# Fitting a minibinder to a Bradyrhizobium multiubiquitin domain-containing protein

The binder covers a patch of loops, short strands and one helix on its target, a multiubiquitin domain-containing protein from Bradyrhizobium. Leucines and prolines lie there among histidines, glutamines and charged side chains.

Target sequence: MAIDILEAEGSGHSHLVKVKVNEHPVKLLPPHQTGEQIKIAAMEQGVEIDKHYSLDLVLDDGTHHRIEDGERVELHDHMVFVARKPEHIVVVTVNEQPVSLKGHSATGSEIKAAAIAQGVAIQSNFVLQEELPNGTSRIVGDNDVVHLREHLRFTAIAPDDNS

The starting design is a three-helix, 69-residue minibinder: SEEEAEQDEEILEYFVGLIPYFETEEQFASFLGEYVLEHANYYGDEEATRRLAAVLRRALAVFIARRAQ

All structures and binding outcomes here come from computer models, not measurements. Each variant is built on and compared with the working design, the best so far. Residues belong to the binder unless marked as the target's.

## 1. Tyr14→Leu + Tyr43→Ile

Does Tyr14→Leu + Tyr43→Ile make the binder less sticky? Yes, it is predicted to be far less sticky. Tyr14, in helix 1, lies against target Leu16, Leu28, Leu29 and Ala41 and hydrogen-bonds to target Gln33. Tyr43, in helix 2, meets target His13 and Pro31. Smaller side chains may not fill these spaces, though the variant cannot be placed reliably.

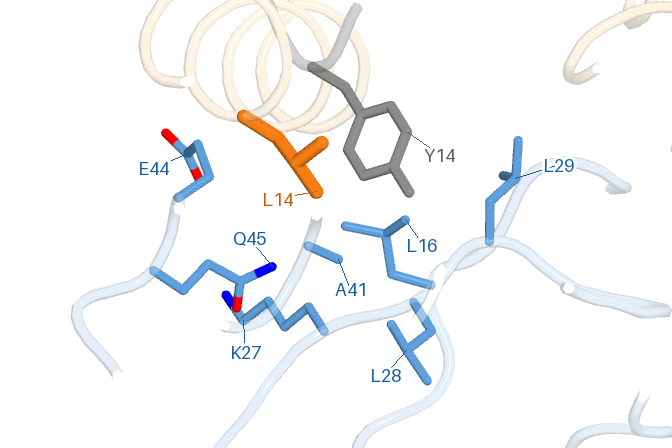
Tyr14→Leu, with the old side chain gray, the new one orange, and target residues including Leu16, Leu28 and Leu29 blue. The close-ups each come from a single predicted structure, whose polar contacts are dashed; only those that persist from model to model count as bonds in the text.

## 2. Leu18→Tyr + Tyr43→Asn

Does Leu18→Tyr + Tyr43→Asn improve binding? No, predicted binding worsens. Leu18, in helix 1, rests on target Ile40. Tyrosine might crowd that spot, or asparagine might poorly replace the Tyr43 ring, but the new contacts are too uncertain to tell.

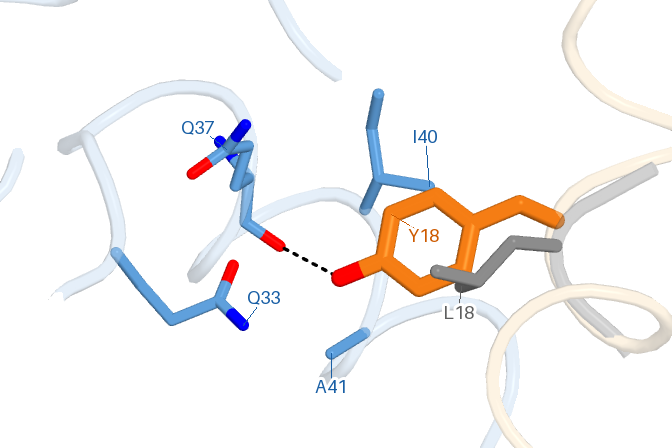
Leu18→Tyr beside target Gln37, Ile40 and Ala41.

## 3. Glu3→Ile + Glu34→Ser

Should you prioritize Glu3→Ile + Glu34→Ser? Yes, predicted binding rises, and this becomes the working design. Position 3 makes no lasting contact either way. In helix 2, Ser34 gains a hydrogen bond to target Gln37, which may help, although neither substitution is tested alone.

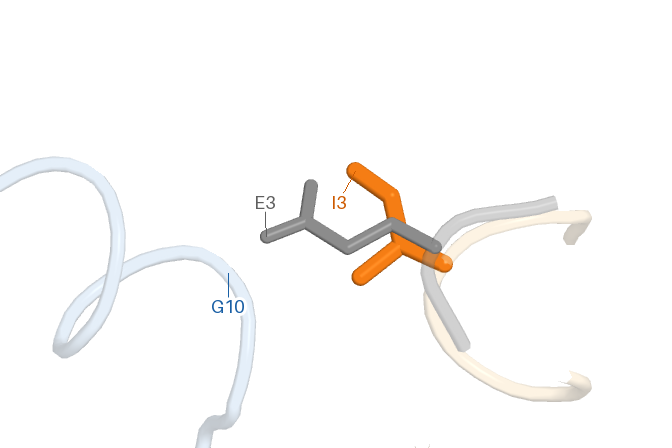
Glu3→Ile with target Gly10.

## 4. Glu10→Asp + Asp45→Val

Suppose Glu10→Asp + Asp45→Val were present: would the binder be poorer? Yes, far poorer in the prediction. Glu10, in helix 1, leans on target Leu16, and the loop residue Asp45 on target His13. Shortening one acid and removing the other could disturb both contacts, but no dependable arrangement emerges.

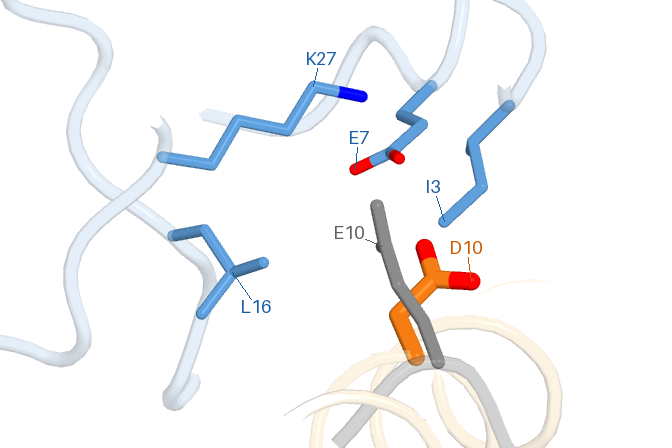
Glu10→Asp near target Leu16 and Lys27.

## 5. His39→Tyr + Tyr42→Trp

Would swapping in His39→Tyr + Tyr42→Trp be an upgrade? No, it is a large predicted downgrade. In helix 2, position 39 only grazes the target before and after. Trp42 still covers target Pro31 and His32 but loses tyrosine's hydrogen bond to target Glu74. The binder also shifts, perhaps to accommodate the larger rings.

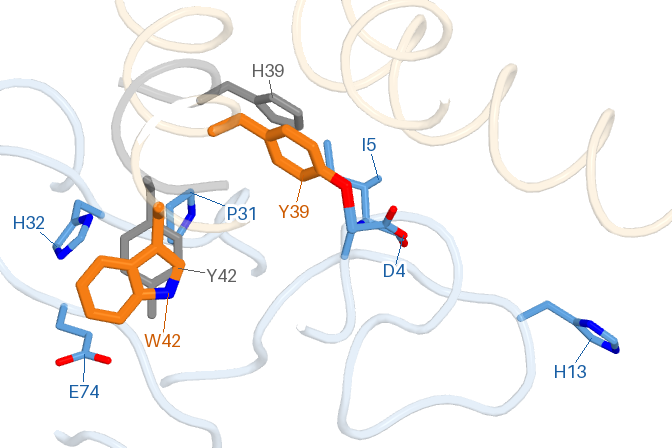
His39→Tyr + Tyr42→Trp among target His13, Pro31, His32 and Glu74.

## 6. Phe22→Tyr + Leu56→Ala

Is binding worse or better with Phe22→Tyr + Leu56→Ala? It is predicted to be better, and both substitutions carry forward. Either ring at loop position 22 just brushes target Ile40, and position 56, in helix 3, holds no contact. Other contacts come and go, leaving the gain unexplained.

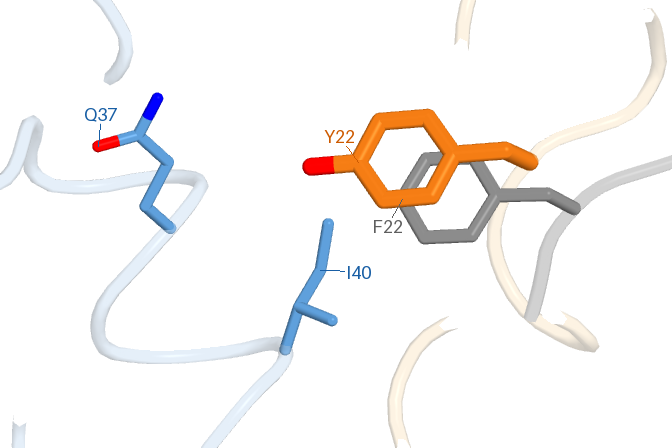
Phe22→Tyr near target Gln37 and Ile40.

## 7. Ile11→Asn + Tyr14→His

With Ile11→Asn + Tyr14→His, does the binder lose its grip? Yes, its predicted grip is much weaker. Both original helix 1 residues touch target Leu29. The variant has no trustworthy placement, but smaller, more polar side chains probably suit this leucine patch poorly.

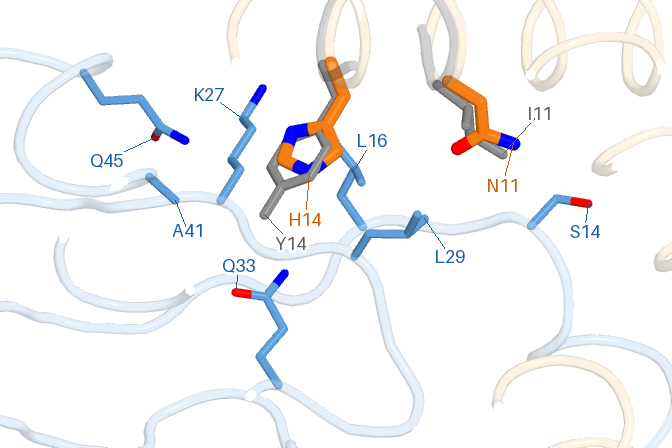
Ile11→Asn + Tyr14→His, laid onto the earlier design's pose, near target Leu16, Leu29 and Gln33.

## 8. Phe15→Met + Tyr43→Ile

Does Phe15→Met + Tyr43→Ile strengthen binding? No, computed binding is far worse. In helix 1, Met15 only skims target Leu29, where phenylalanine sits snugly. Ile43 loses tyrosine's contact with target Pro31. Flat rings seem to cover these nonpolar surfaces better, though either loss could dominate.

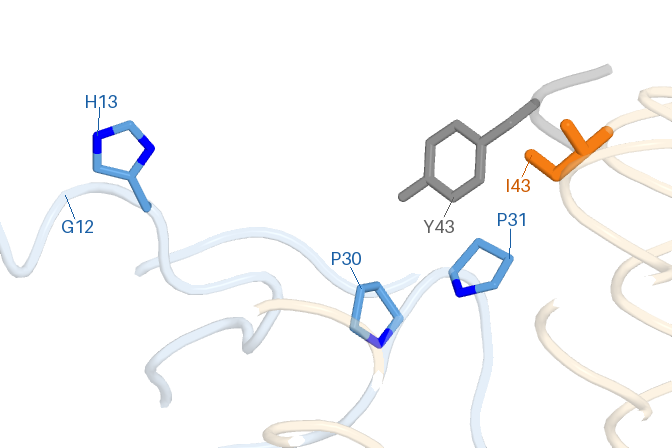
Tyr43→Ile beside target His13, Pro30 and Pro31.

## 9. Tyr35→Asn + Glu38→Ser

Does Tyr35→Asn + Glu38→Ser deserve priority? Yes, predicted binding rises, and both helix 2 substitutions join the working design. Asn35 gives up two hydrogen bonds to the target backbone but still touches target Leu29 and bonds to target Gln33. Ser38 retains a hydrogen bond to target His32 and adds one to target Arg72. Compact polar groups may fit these strands more comfortably.

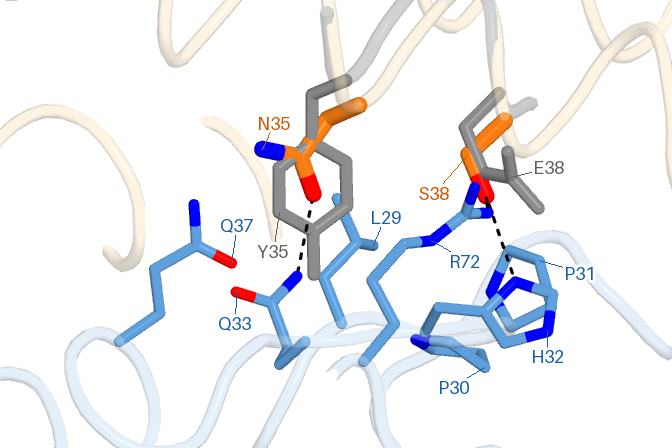
Tyr35→Asn + Glu38→Ser with target Leu29, His32, Gln33 and Arg72.

## 10. Gln27→Ser + Ser38→Asp

Would Gln27→Ser + Ser38→Asp make a poorer binder? No, it is modelled as about equally good, so the working design stays. Position 27 remains out of steady contact. Asp38 bonds to target His32, touches target Pro31 and forms a salt bridge with target Arg72. The cost of stripping water from a charge may offset these contacts.

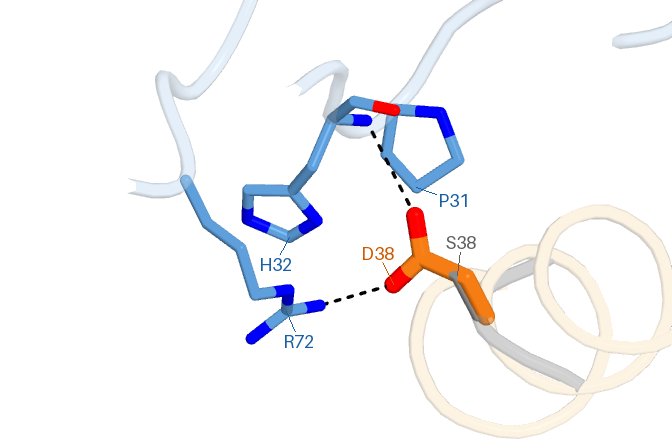
Ser38→Asp with target Pro31, His32 and Arg72.

## 11. Phe31→Tyr + His39→Tyr

Suppose someone swaps in Phe31→Tyr + His39→Tyr: is that an upgrade? No, the prediction is a wash, and neither is kept. Either ring at position 31, in helix 2, rests on target Gln37. Tyr39 preserves histidine's hydrogen bond to the backbone of target His13 and adds packing against target His13 and Pro31. This tolerance casts suspicion on Trp42 in variant 5, although the surrounding design differs.

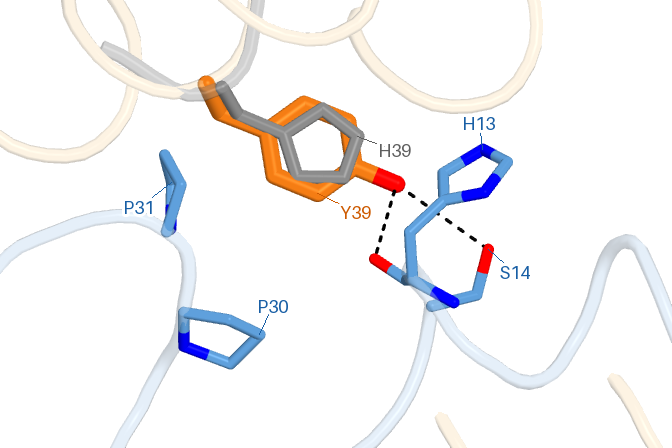
His39→Tyr near target His13 and Pro31.

## 12. Tyr14→Thr + Ala48→Ile

Is binding better or worse with Tyr14→Thr + Ala48→Ile? It is predicted to be far worse. Tyr14 spans target Leu16, Leu28 and Leu29, whereas threonine scarcely reaches the first. Ile48, in helix 3, sits more firmly than alanine against target His13 and Ser14, so the missing ring is the likelier cause, though Asp45 also loses hold of target His13.

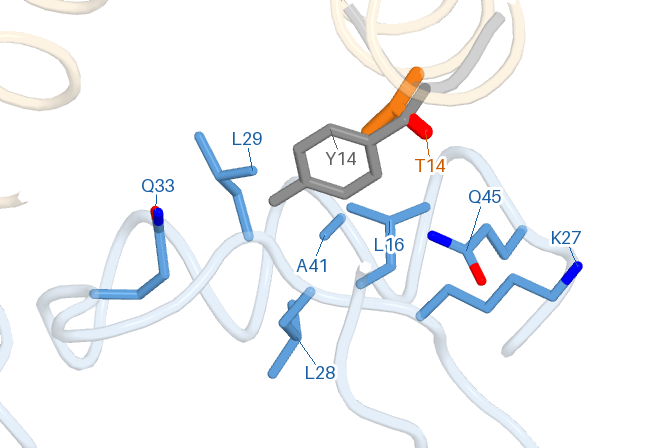
Tyr14→Thr facing target Leu16, Leu28 and Leu29.

## 13. Ile11→His + Tyr21→Leu

Is the binder less sticky with Ile11→His + Tyr21→Leu? Yes, much less, by prediction. His11 keeps the contact with target Leu29 and adds target Ser14 and Leu16. At the end of helix 1, Tyr21 covers target Ile40, Met43 and Glu44, bonding to the last one's backbone; leucine instead meets target Glu36, Gln37 and Ile40. Losing tyrosine's reach may hurt, as may burying a polar histidine.

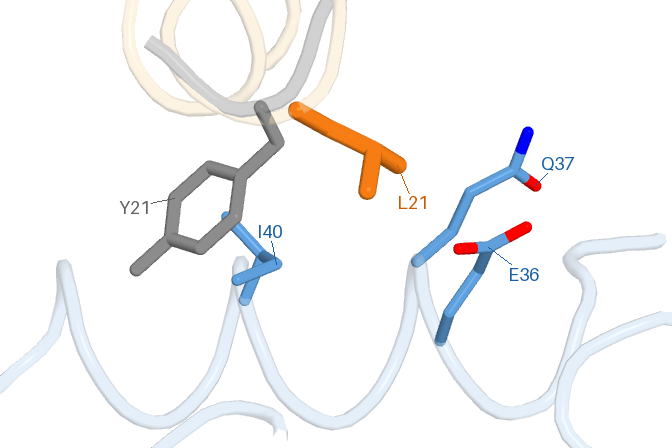
Tyr21→Leu, with the old binder laid onto the new pose, near target Glu36, Gln37 and Ile40.

## 14. Tyr14→Arg + Phe15→Tyr

Does Tyr14→Arg + Phe15→Tyr help binding? No, modelled binding weakens. Tyr15 keeps the contact with target Leu29. Arg14 reaches target Leu16, Leu29 and Gln45 and forms a salt bridge with target Glu44, but misses target Leu28. Its long chain may only partly replace the ring.

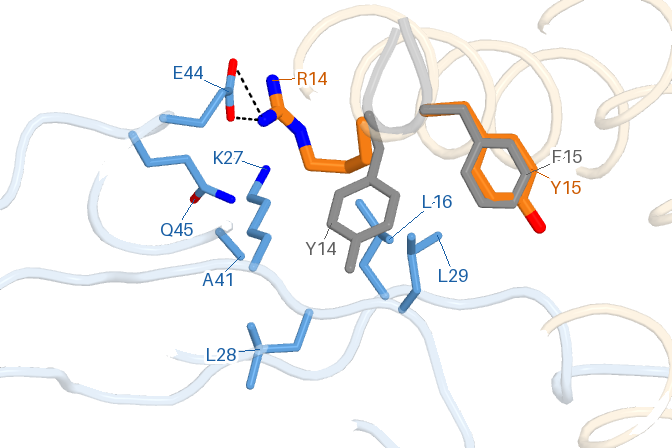
Tyr14→Arg + Phe15→Tyr among target Leu16, Leu28, Leu29 and Glu44.

## 15. Glu10→Arg + Tyr22→Pro

Should Glu10→Arg + Tyr22→Pro be high on your list? No, predicted binding falls. Arg10 loses glutamate's salt bridge to target Lys27 and most of its contact with target Leu16, plausibly because like charges repel. Pro22 drops tyrosine's faint contacts and may also constrain the loop.

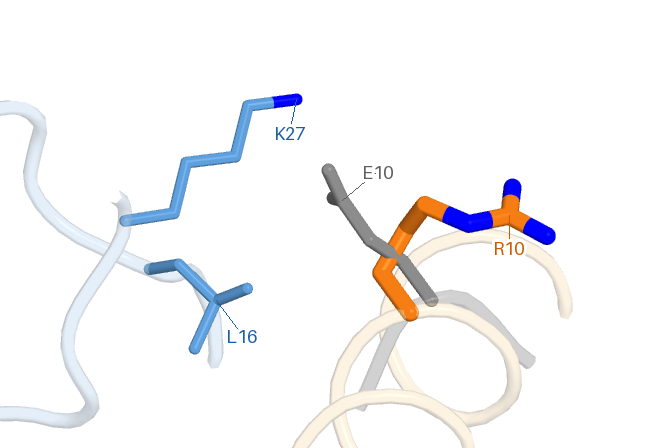
Glu10→Arg beside target Leu16 and Lys27.

## 16. Gly17→Pro + Ala48→Gly

With Gly17→Pro + Ala48→Gly present, is the binder poorer? No, it is expected to bind about as well, and the working design stands. Pro17 presses closer to target Glu44, while Gly48 loses light contacts with target His13 and Ser14. Both residues tend to destabilize helices, yet no net penalty appears.

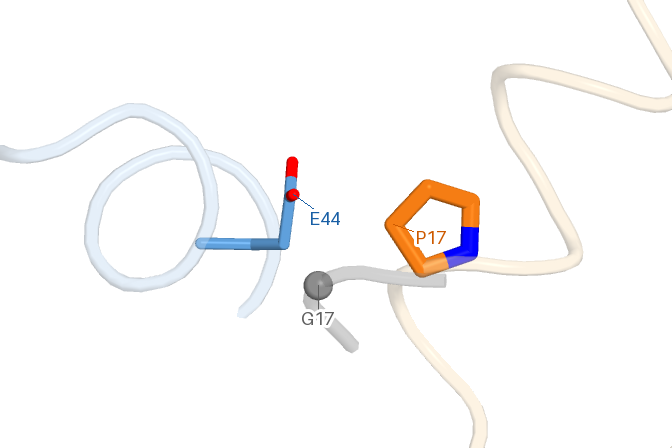
Gly17→Pro beside target Glu44.

## 17. Gly17→Asn + Leu18→Ile

Is swapping in Gly17→Asn + Leu18→Ile a step up? No, predicted binding is about level, and neither carries forward. Asn17 adds a hydrogen bond to target Glu44, perhaps worth little where water competes. Ile18 keeps leucine's contacts with target Ile40 and Glu44 but loses target Ala41.

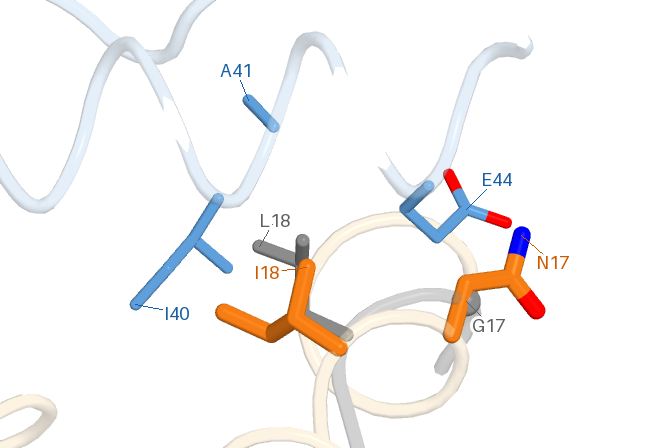
Gly17→Asn + Leu18→Ile against target Ile40, Ala41 and Glu44.

## 18. Phe31→Tyr + Asn41→Glu

Is binding worse or better with Phe31→Tyr + Asn41→Glu? Neither; it is predicted to be roughly unchanged, so the working design remains. Tyr31 rests on target Gln37 as phenylalanine does, and position 41, in helix 2, makes no lasting contact either way.

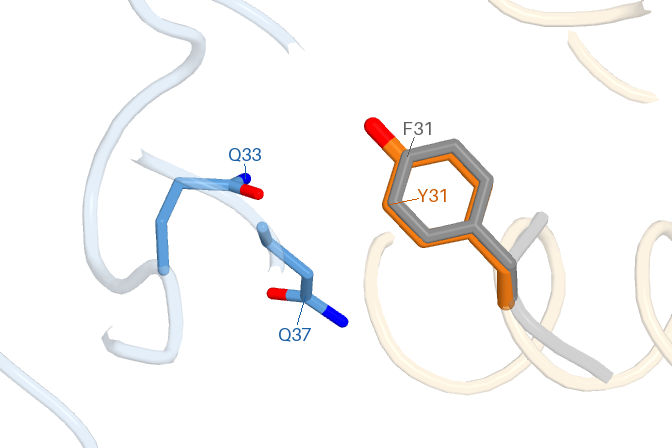
Phe31→Tyr near target Gln33 and Gln37.

## What this target wants

The best design is variant 9, predicted to bind far better than the start. It carries Glu3→Ile + Phe22→Tyr + Glu34→Ser + Tyr35→Asn + Glu38→Ser + Leu56→Ala, and its interface is modelled with confidence.

Final sequence: SEIEAEQDEEILEYFVGLIPYYETEEQFASFLGSNVLSHANYYGDEEATRRLAAVARRALAVFIARRAQ

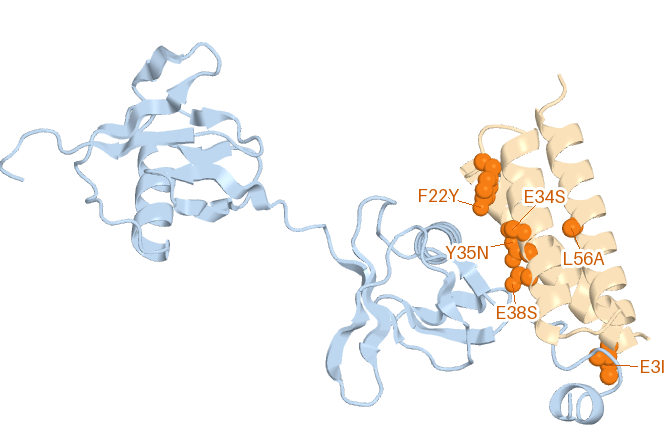
The final complex, with the target pale blue, the binder pale orange and side chains that differ from the start as orange spheres.

Because substitutions come in pairs, preferences at single positions are inferences. Along helix 1, the predictions favor Ile11, Tyr14 and Phe15 over the target's leucine patch; every variant replacing Tyr14 fares worse. They also favor Glu10 beside target Lys27, leucine or isoleucine at 18, and Tyr21 along the target helix.

In helix 2, they favor compact polar residues facing target Gln33, His32 and Arg72: asparagine at 35, and serine or aspartate at 38. Tyr42 and Tyr43 cover target Pro31 and its surroundings, while position 31 accepts phenylalanine or tyrosine.

The predictions argue against shrinking the rings at 14, 21 and 43, enlarging Tyr42, or shortening Glu10 or reversing its charge. Extra contacts alone do not reliably improve predicted binding.